Review of a nanobody design against MotB

The starting design was a nanobody (VHH) that could not be placed with confidence on its target, the chemotaxis protein MotB from Methylomagnum ishizawai. All structures and binding outcomes here were computed, not measured.

Target sequence: MRLPAVLLASLFLGACVMQQTYDREHQLNQQLESELQSEQVQIQQLKDRLRITIEDSILYPSGRADLSREGRALLDKLAPTLQQATDHRIEVEGYTDDVPVGHHLKGKYKTNWELSSARAAGVVEYLQRKGIDPSRMTAAGHGQYQPEGDNSTASGRAENRRIDIDLVPIYTQN

Starting design: QVQLQESGGGLVQAGGSLRLSCAASGSLSSDYSMGWYRQAPGKQREFVAISVGRLRLYAGSVKGRFTISRDNAKNTVYLQMNSLEPEDTAVYYCNVDDDGVDYWGQGTQVTVSA

Predicted complex (target, then binder):
Amino acid sequence: MRLPAVLLASLFLGACVMQQTYDREHQLNQQLESELQSEQVQIQQLKDRLRITIEDSILYPSGRADLSREGRALLDKLAPTLQQATDHRIEVEGYTDDVPVGHHLKGKYKTNWELSSARAAGVVEYLQRKGIDPSRMTAAGHGQYQPEGDNSTASGRAENRRIDIDLVPIYTQN
Amino acid sequence: QVQLQESGGGLVQAGGSLRLSCAASGSLSSDYSMGWYRQAPGKQREFVAISVGRLRLYAGSVKGRFTISRDNAKNTVYLQMNSLEPEDTAVYYCNVDDDGVDYWGQGTQVTVSA
């Protein structure tokens, strides 16, 4: 029974930080859920981040990388919460199904690497125009190589054609 | 230039239903959003639902109970409100956003008695 007061204080401070982080993630998730409900948007609290998954069919016109009016309206609803969460990084990640880039896009994007990257970049650029600090944001394209659905079915391919917007906590001291 | 005509408000008992409608007239582009906001006494105006193209967005407090729909030929938006609760009591405002320009209706009162 000779645990030093410094060790006890360190354990207590560690528990407070973990509870405070959990409370912030939970509050942020609740705020997003209260601001936005749609069948085409999924919000998941993961172990290390909050993930907003959006189907490409909402964000982009078929076979394009420029945002649709629906996509801009959706991002407009997300933007205030993203802007407030200054203790998070924002990772925008593009994914495709395994179908090769469409004929009308081949002059612009040769592969699903380029298409997914351009789509992710377009989201980041739009969010920057909405006032989100660009130093908090990253855009990445993953091509077709991280499927979540079965590429042999239409529904699985639709599931794979997505953008993830991840809110990733910054674990630094104030 | 753009006028919004709201209708369908009124008094209803808890558990009841109402259908709001809002017709837009005037000079609108071919691609504009229509939606609903509400304001209870002593509170700020809050988002309820919006229709943009095929996108339908709802505030979390109304999802599953409220349904937004739109007739583009008539420039009219509807809000079907089911399973109404006293906390839904508010003035409901129609909103149109046309290329960044917001237009608002005068509002229609919805009152839900316990």
């Amino acid at each position: 029974m000779r645990l030093p007061a410094v060790l006890l204080a360190s354990l207590f401070l560690g528990a407070c930080v973990m509870q405070q982080t959990y409370d912030r993630e939970h509050q942020l998730n609740q705020q997003l859920e209260s601001e936005l409900q749609s069948e085409q948007v999924q919000i998941q609290q993961l172990k290390d981040r909050l993930r907003i998954t959006i189907e490409d069919s909402i964000l982009y016109p078929s076979g394009r990388a420029d945002l649709s009016r629906e996509g801009r309206a959706l991002l407009d609803k997300l933007a205030p919460t993203l802007q407030q969460a200054t203790d998070h990084r924002i990772e925008v990640e593009g994914y495709t199904d395994d179908v090769p880039v469409g004929h009308h896009l081949k002059g612009k994007y040769k592969t699903n690497w380029e298409l997914s990257s351009a789509r992710a970049a377009g989201v980041v650029e739009y969010l920057q125009r909405k006032g989100i600090d660009p130093s908090r944001m990253t855009a990445a394209g993953h091509g077709q190589y991280q499927p979540e659905g079965d590429n042999s079915t239409a529904s699985g391919r639709a599931e794979n054609r997505r953008i993830d917007i991840d809110l990733v906590p910054i674990y630094t001291q104030n | 230039q753009v006028q919004l005509q709201e209708s369908g408000g009124g008094l209803v008992q808890a558990g009841g239903s109402l259908r709001l409608s809002c017709a837009a007239s005037g000079s609108l582009s071919s691609d504009y959003s229509m939606g609903w906001y509400r304001q209870a006494p002593g509170k700020q105006r809050e988002f309820v639902a919006i229709s943009v193209g095929r996108l339908r967005l709802y505030a979390g407090s109304v999802k599953g109970r409220f349904t937004i729909s739109r007739d583009n030929a008539k420039n009219t938006v509807y809000l079907q409100m089911n399973s109404l609760e006293p906390e839904d009591t508010a003035v409901y405002y129609c909103n149109v956003d046309d290329d960044g320009v917001d237009y608002w209706g005068q509002g229609t009162q919805v009152t839900v008695s316990a």

Residues are numbered sequentially along each chain, not by an antibody convention.

Trial 1. The A59I replacement was predicted to boost affinity for the target. The binder now took a defined pose, with I59 in CDR2 just grazing the helical target residues S34 and E35. Such light contact did not by itself explain the gain. The variant became the running best.

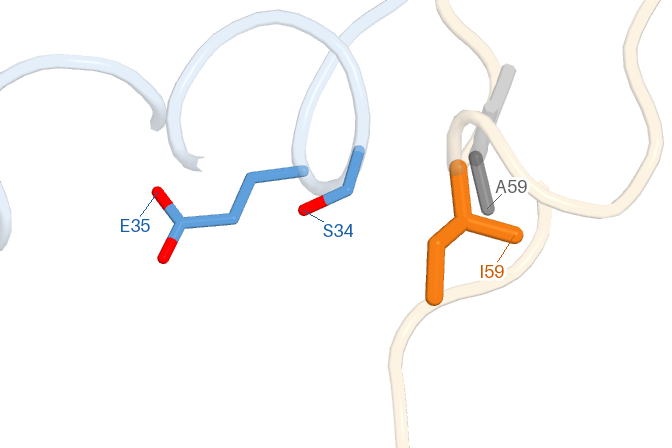
A59I, with the old side chain in gray, the new one in orange, and target S34 and E35 in blue. In every panel, a dashed line is a polar contact in that particular model; the discussion ignores those that don't recur across predictions.

Trial 2. R54K on the target: a probable wash, by prediction. In CDR2, arginine had hydrogen-bonded to the backbone of target S57, whereas lysine rested against target I58. One contact may have offset the other, and the running best stayed as it was.

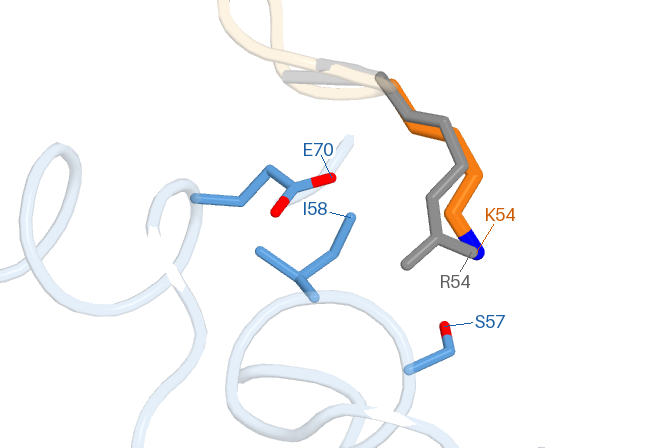
R54K beside target S57, I58 and E70.

Trial 3. The L57I variant was expected to bind more tightly than the running best. Both side chains at this CDR2 position lay against target L36, L74 and K77, while binder K63 gained a hydrogen bond to target Q37. Isoleucine branches closer to the backbone and may have fitted this largely nonpolar patch better. It was kept.

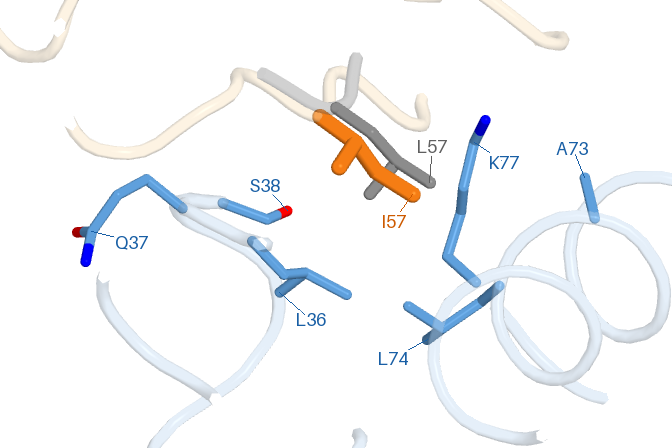
L57I with target L36, Q37, L74 and K77.

Trial 4. The D98N replacement was predicted to leave affinity about the same. Aspartate in CDR3 had only brushed target R69, and asparagine made no lasting contact, so this charge seemed to contribute little. The replacement was not carried forward.

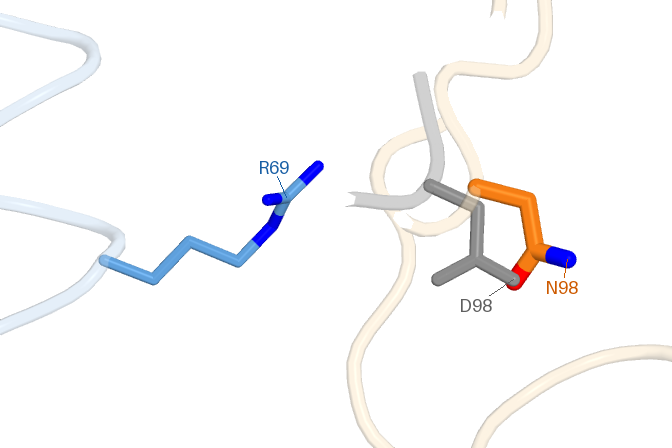
D98N near target R69.

Trial 5. I50L came out of the modelling as a probable improvement. Isoleucine in CDR2 had lightly touched target K77, and leucine lightly touched both A73 and K77 on the same target helix. Binder V52 lost its packing against target A73, as did binder I57 against target K77, so the contacts did not account for the gain. L50 was retained.

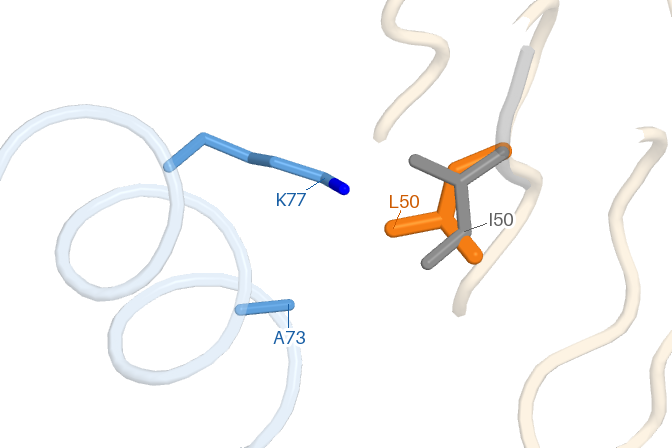
I50L beside target A73 and K77.

Trial 6. The S33L/R54K/R56I variant was expected to bind more tightly than the running best. In CDR1, leucine packed against target R69, which serine had hardly reached. In CDR2, position 54 traded a hydrogen bond to target S57 for a backbone hydrogen bond with target E70, and position 56 kept its backbone hydrogen bond with target S38 and added one with target Q40. Binder L50 and I57 also settled against target K77, and binder L55 against target A73. R54K alone had been neutral in an earlier design, but no single replacement could be credited here. All three were carried forward.

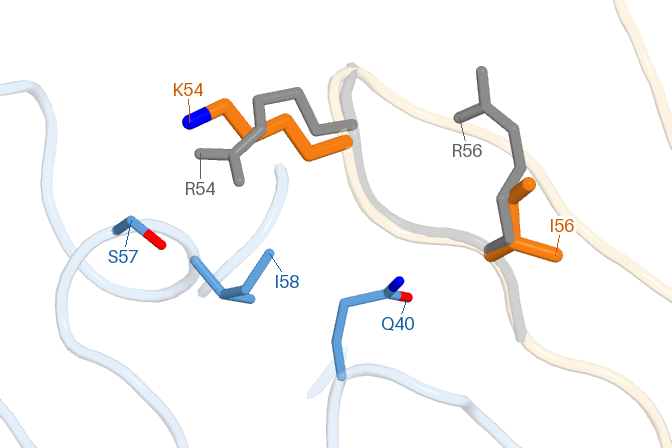
R54K and R56I with target Q40, S57 and I58.

Trial 7. The L28F replacement was predicted to spare affinity for the target. Neither side chain at this CDR1 position made a persistent target contact, which probably explained the indifference. It was not adopted.

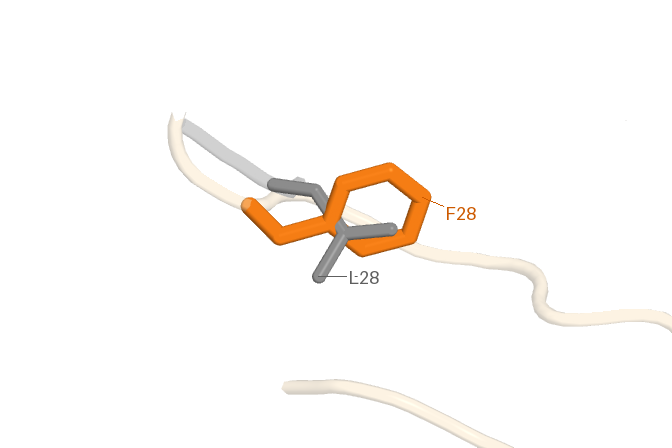
L28F, with no target residue near enough to be drawn.

Trial 8. D31Y/G53S/I56N on the target: a probable large impairment, as computed. Previously, binder D31 had lain against target R69, binder G53 had grazed target E70, and binder I56 had made backbone hydrogen bonds with target S38 and Q40. The variant could not be placed reliably, and the loss could not be assigned to any one replacement. All three were dropped.

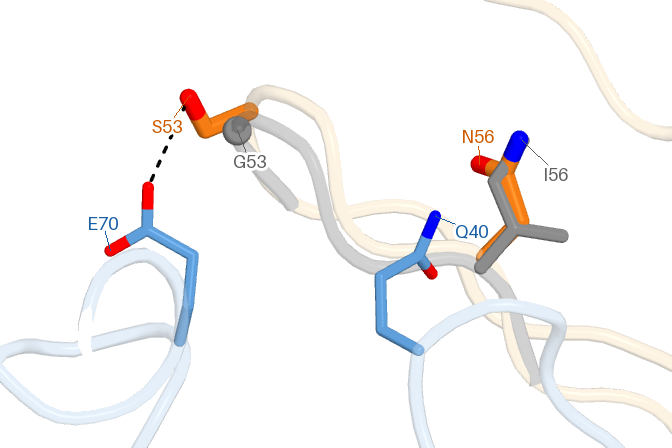
I56N and G53S with target Q40 and E70.

Trial 9. The G53Q variant was expected to bind more weakly than the running best. Glutamine packed against target E70, which glycine had only skimmed, but its CDR2 neighbours lost their packing: V52 against target R69 and L55 against target A73. A side chain here may have nudged the loop away from the helix. Glycine stayed.

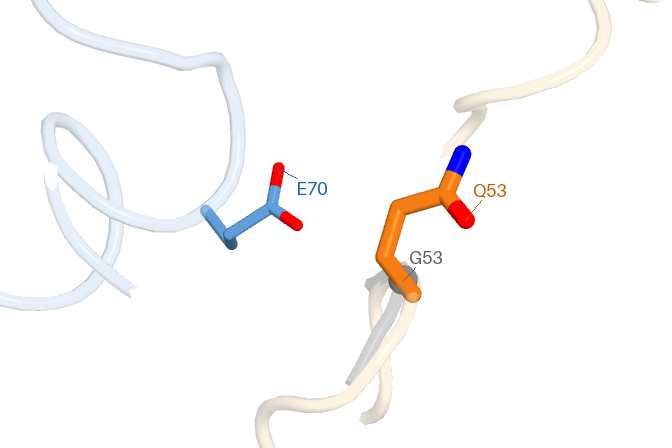
G53Q beside target E70.

Trial 10. The I57E replacement was predicted to compromise affinity severely. Isoleucine had covered target L36, L74 and K77, whereas the glutamate variant had no dependable pose. Burying a charge against two leucines probably cost more than the nearby lysine could repay. The variant was discarded.

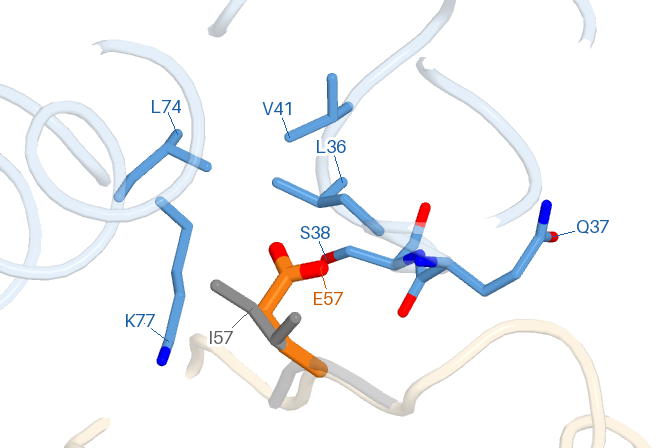
I57E laid onto the earlier design's pose, with target L36, L74 and K77.

Trial 11. G53I was modelled as a probable impairment, and a large one. Like glutamine, isoleucine made fuller contact with target E70 than glycine had, while binder V52 lost its packing against target R69. The loop may have needed glycine's small size or backbone freedom, with a rigid, branched residue especially hard to accommodate. Glycine again stayed.

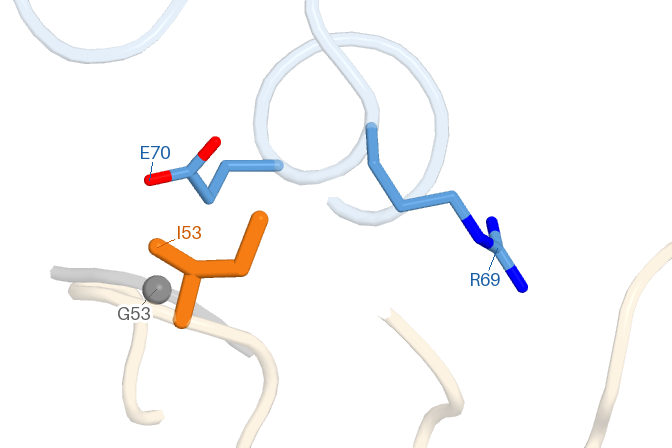
G53I with target R69 and E70.

Trial 12. The L33E variant was expected to hold the target more weakly than the running best. Glutamate preserved leucine's packing against target R69 and added a salt bridge to it, and binder D31 gained a backbone hydrogen bond with the same arginine. However, binder L50 no longer packed against target K77. That loss, and the cost of stripping water from a carboxylate, may have outweighed the new bonds. Leucine remained.

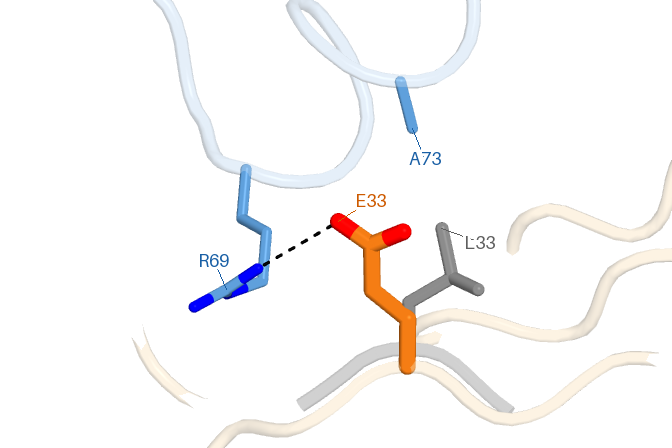
L33E with target R69 and A73.

Trial 13. The L50N replacement was predicted to cut affinity sharply. Leucine had rested on target K77, which asparagine scarcely reached, and binder L33 lost its packing against target R69. A polar amide was probably a poor partner for the hydrocarbon stem of the lysine. The running best was unchanged.

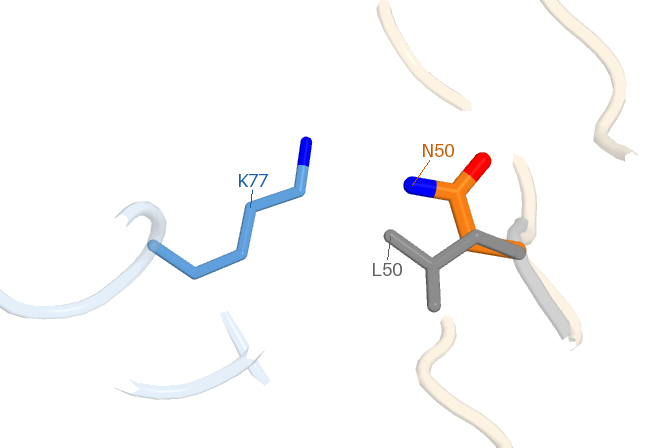
L50N beside target K77.

Trial 14. L33I/G53D/I57L on the target: a probable severe impairment, by prediction. Binder position 33 still met target R69, and position 57 still met target L36, L74 and K77. Aspartate at 53, however, pressed a negative charge against target E70. Binder D31 gained a salt bridge with target R69, while binder L50 lost its packing against target K77. Repulsion and crowding at 53 were plausible causes, though this trial did not isolate them. None of the three was kept.

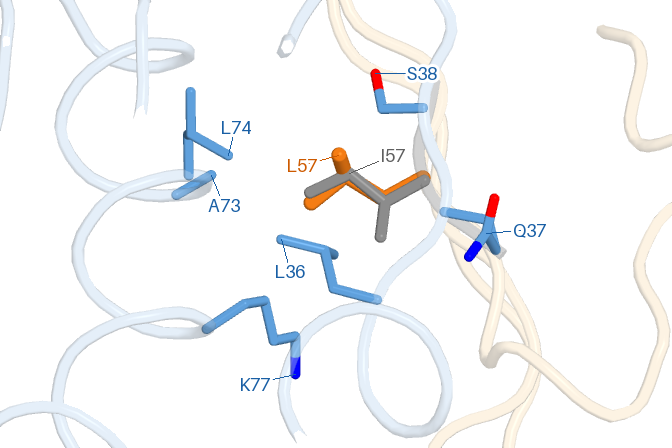
I57L with target L36, L74 and K77.

Trial 15. The L33R variant was expected to bind less tightly than the running best. Instead of packing against target R69, arginine lay on target A73 and formed a salt bridge with target D76, close to the like charge of target R72. Binder V52 gained packing against target A73, but binder L50 lost its hold on target K77, and binder D97 lost its salt bridge with target R69. Those losses and the repulsion probably outweighed the gains, and the replacement was dropped.

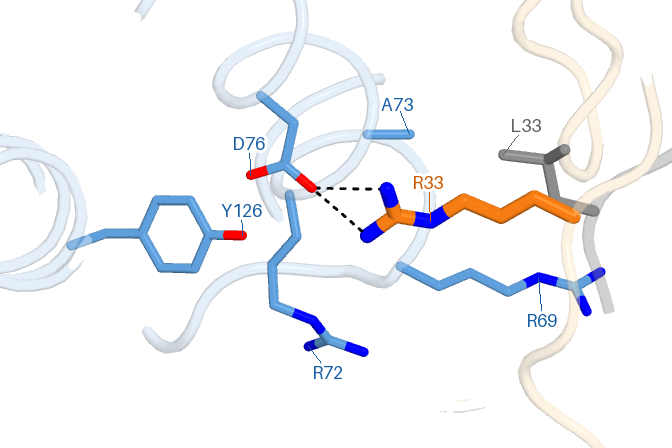
L33R with target R69, R72, A73 and D76.

The overall best was the design from trial 6, carrying S33L/I50L/R54K/R56I/L57I/A59I. It had a confidently modelled interface and was predicted to bind far better than the start.

Final design: QVQLQESGGGLVQAGGSLRLSCAASGSLSSDYLMGWYRQAPGKQREFVALSVGKLIIYIGSVKGRFTISRDNAKNTVYLQMNSLEPEDTAVYYCNVDDDGVDYWGQGTQVTVSA

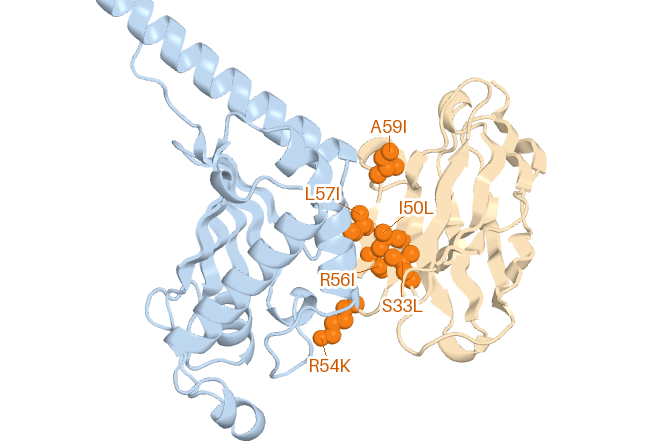
The final complex, with the target in pale blue, the binder in pale orange, and side chains that differ from the start as orange spheres.

The predictions favored an interface carried mainly by CDR2, with nonpolar side chains along the target helix from R69 to K77. Isoleucine suited binder position 57, against target L36, L74 and K77, and leucine suited position 50, which joined framework F47 on target K77. Binder V52 and L55 covered more of that helix. Target R69 was held by binder D31, a leucine at 33 and a salt bridge from CDR3 D97. Backbone hydrogen bonds tied binder K54, I56, Y58 and G60 to target E70, S38 and Q40, Q37, and S34, respectively.

The predictions also favored keeping glycine at binder position 53, and avoiding glutamate at 57, asparagine at 50 and either charge at 33. A new salt bridge or a larger contact was no advantage when existing packing was lost along with it.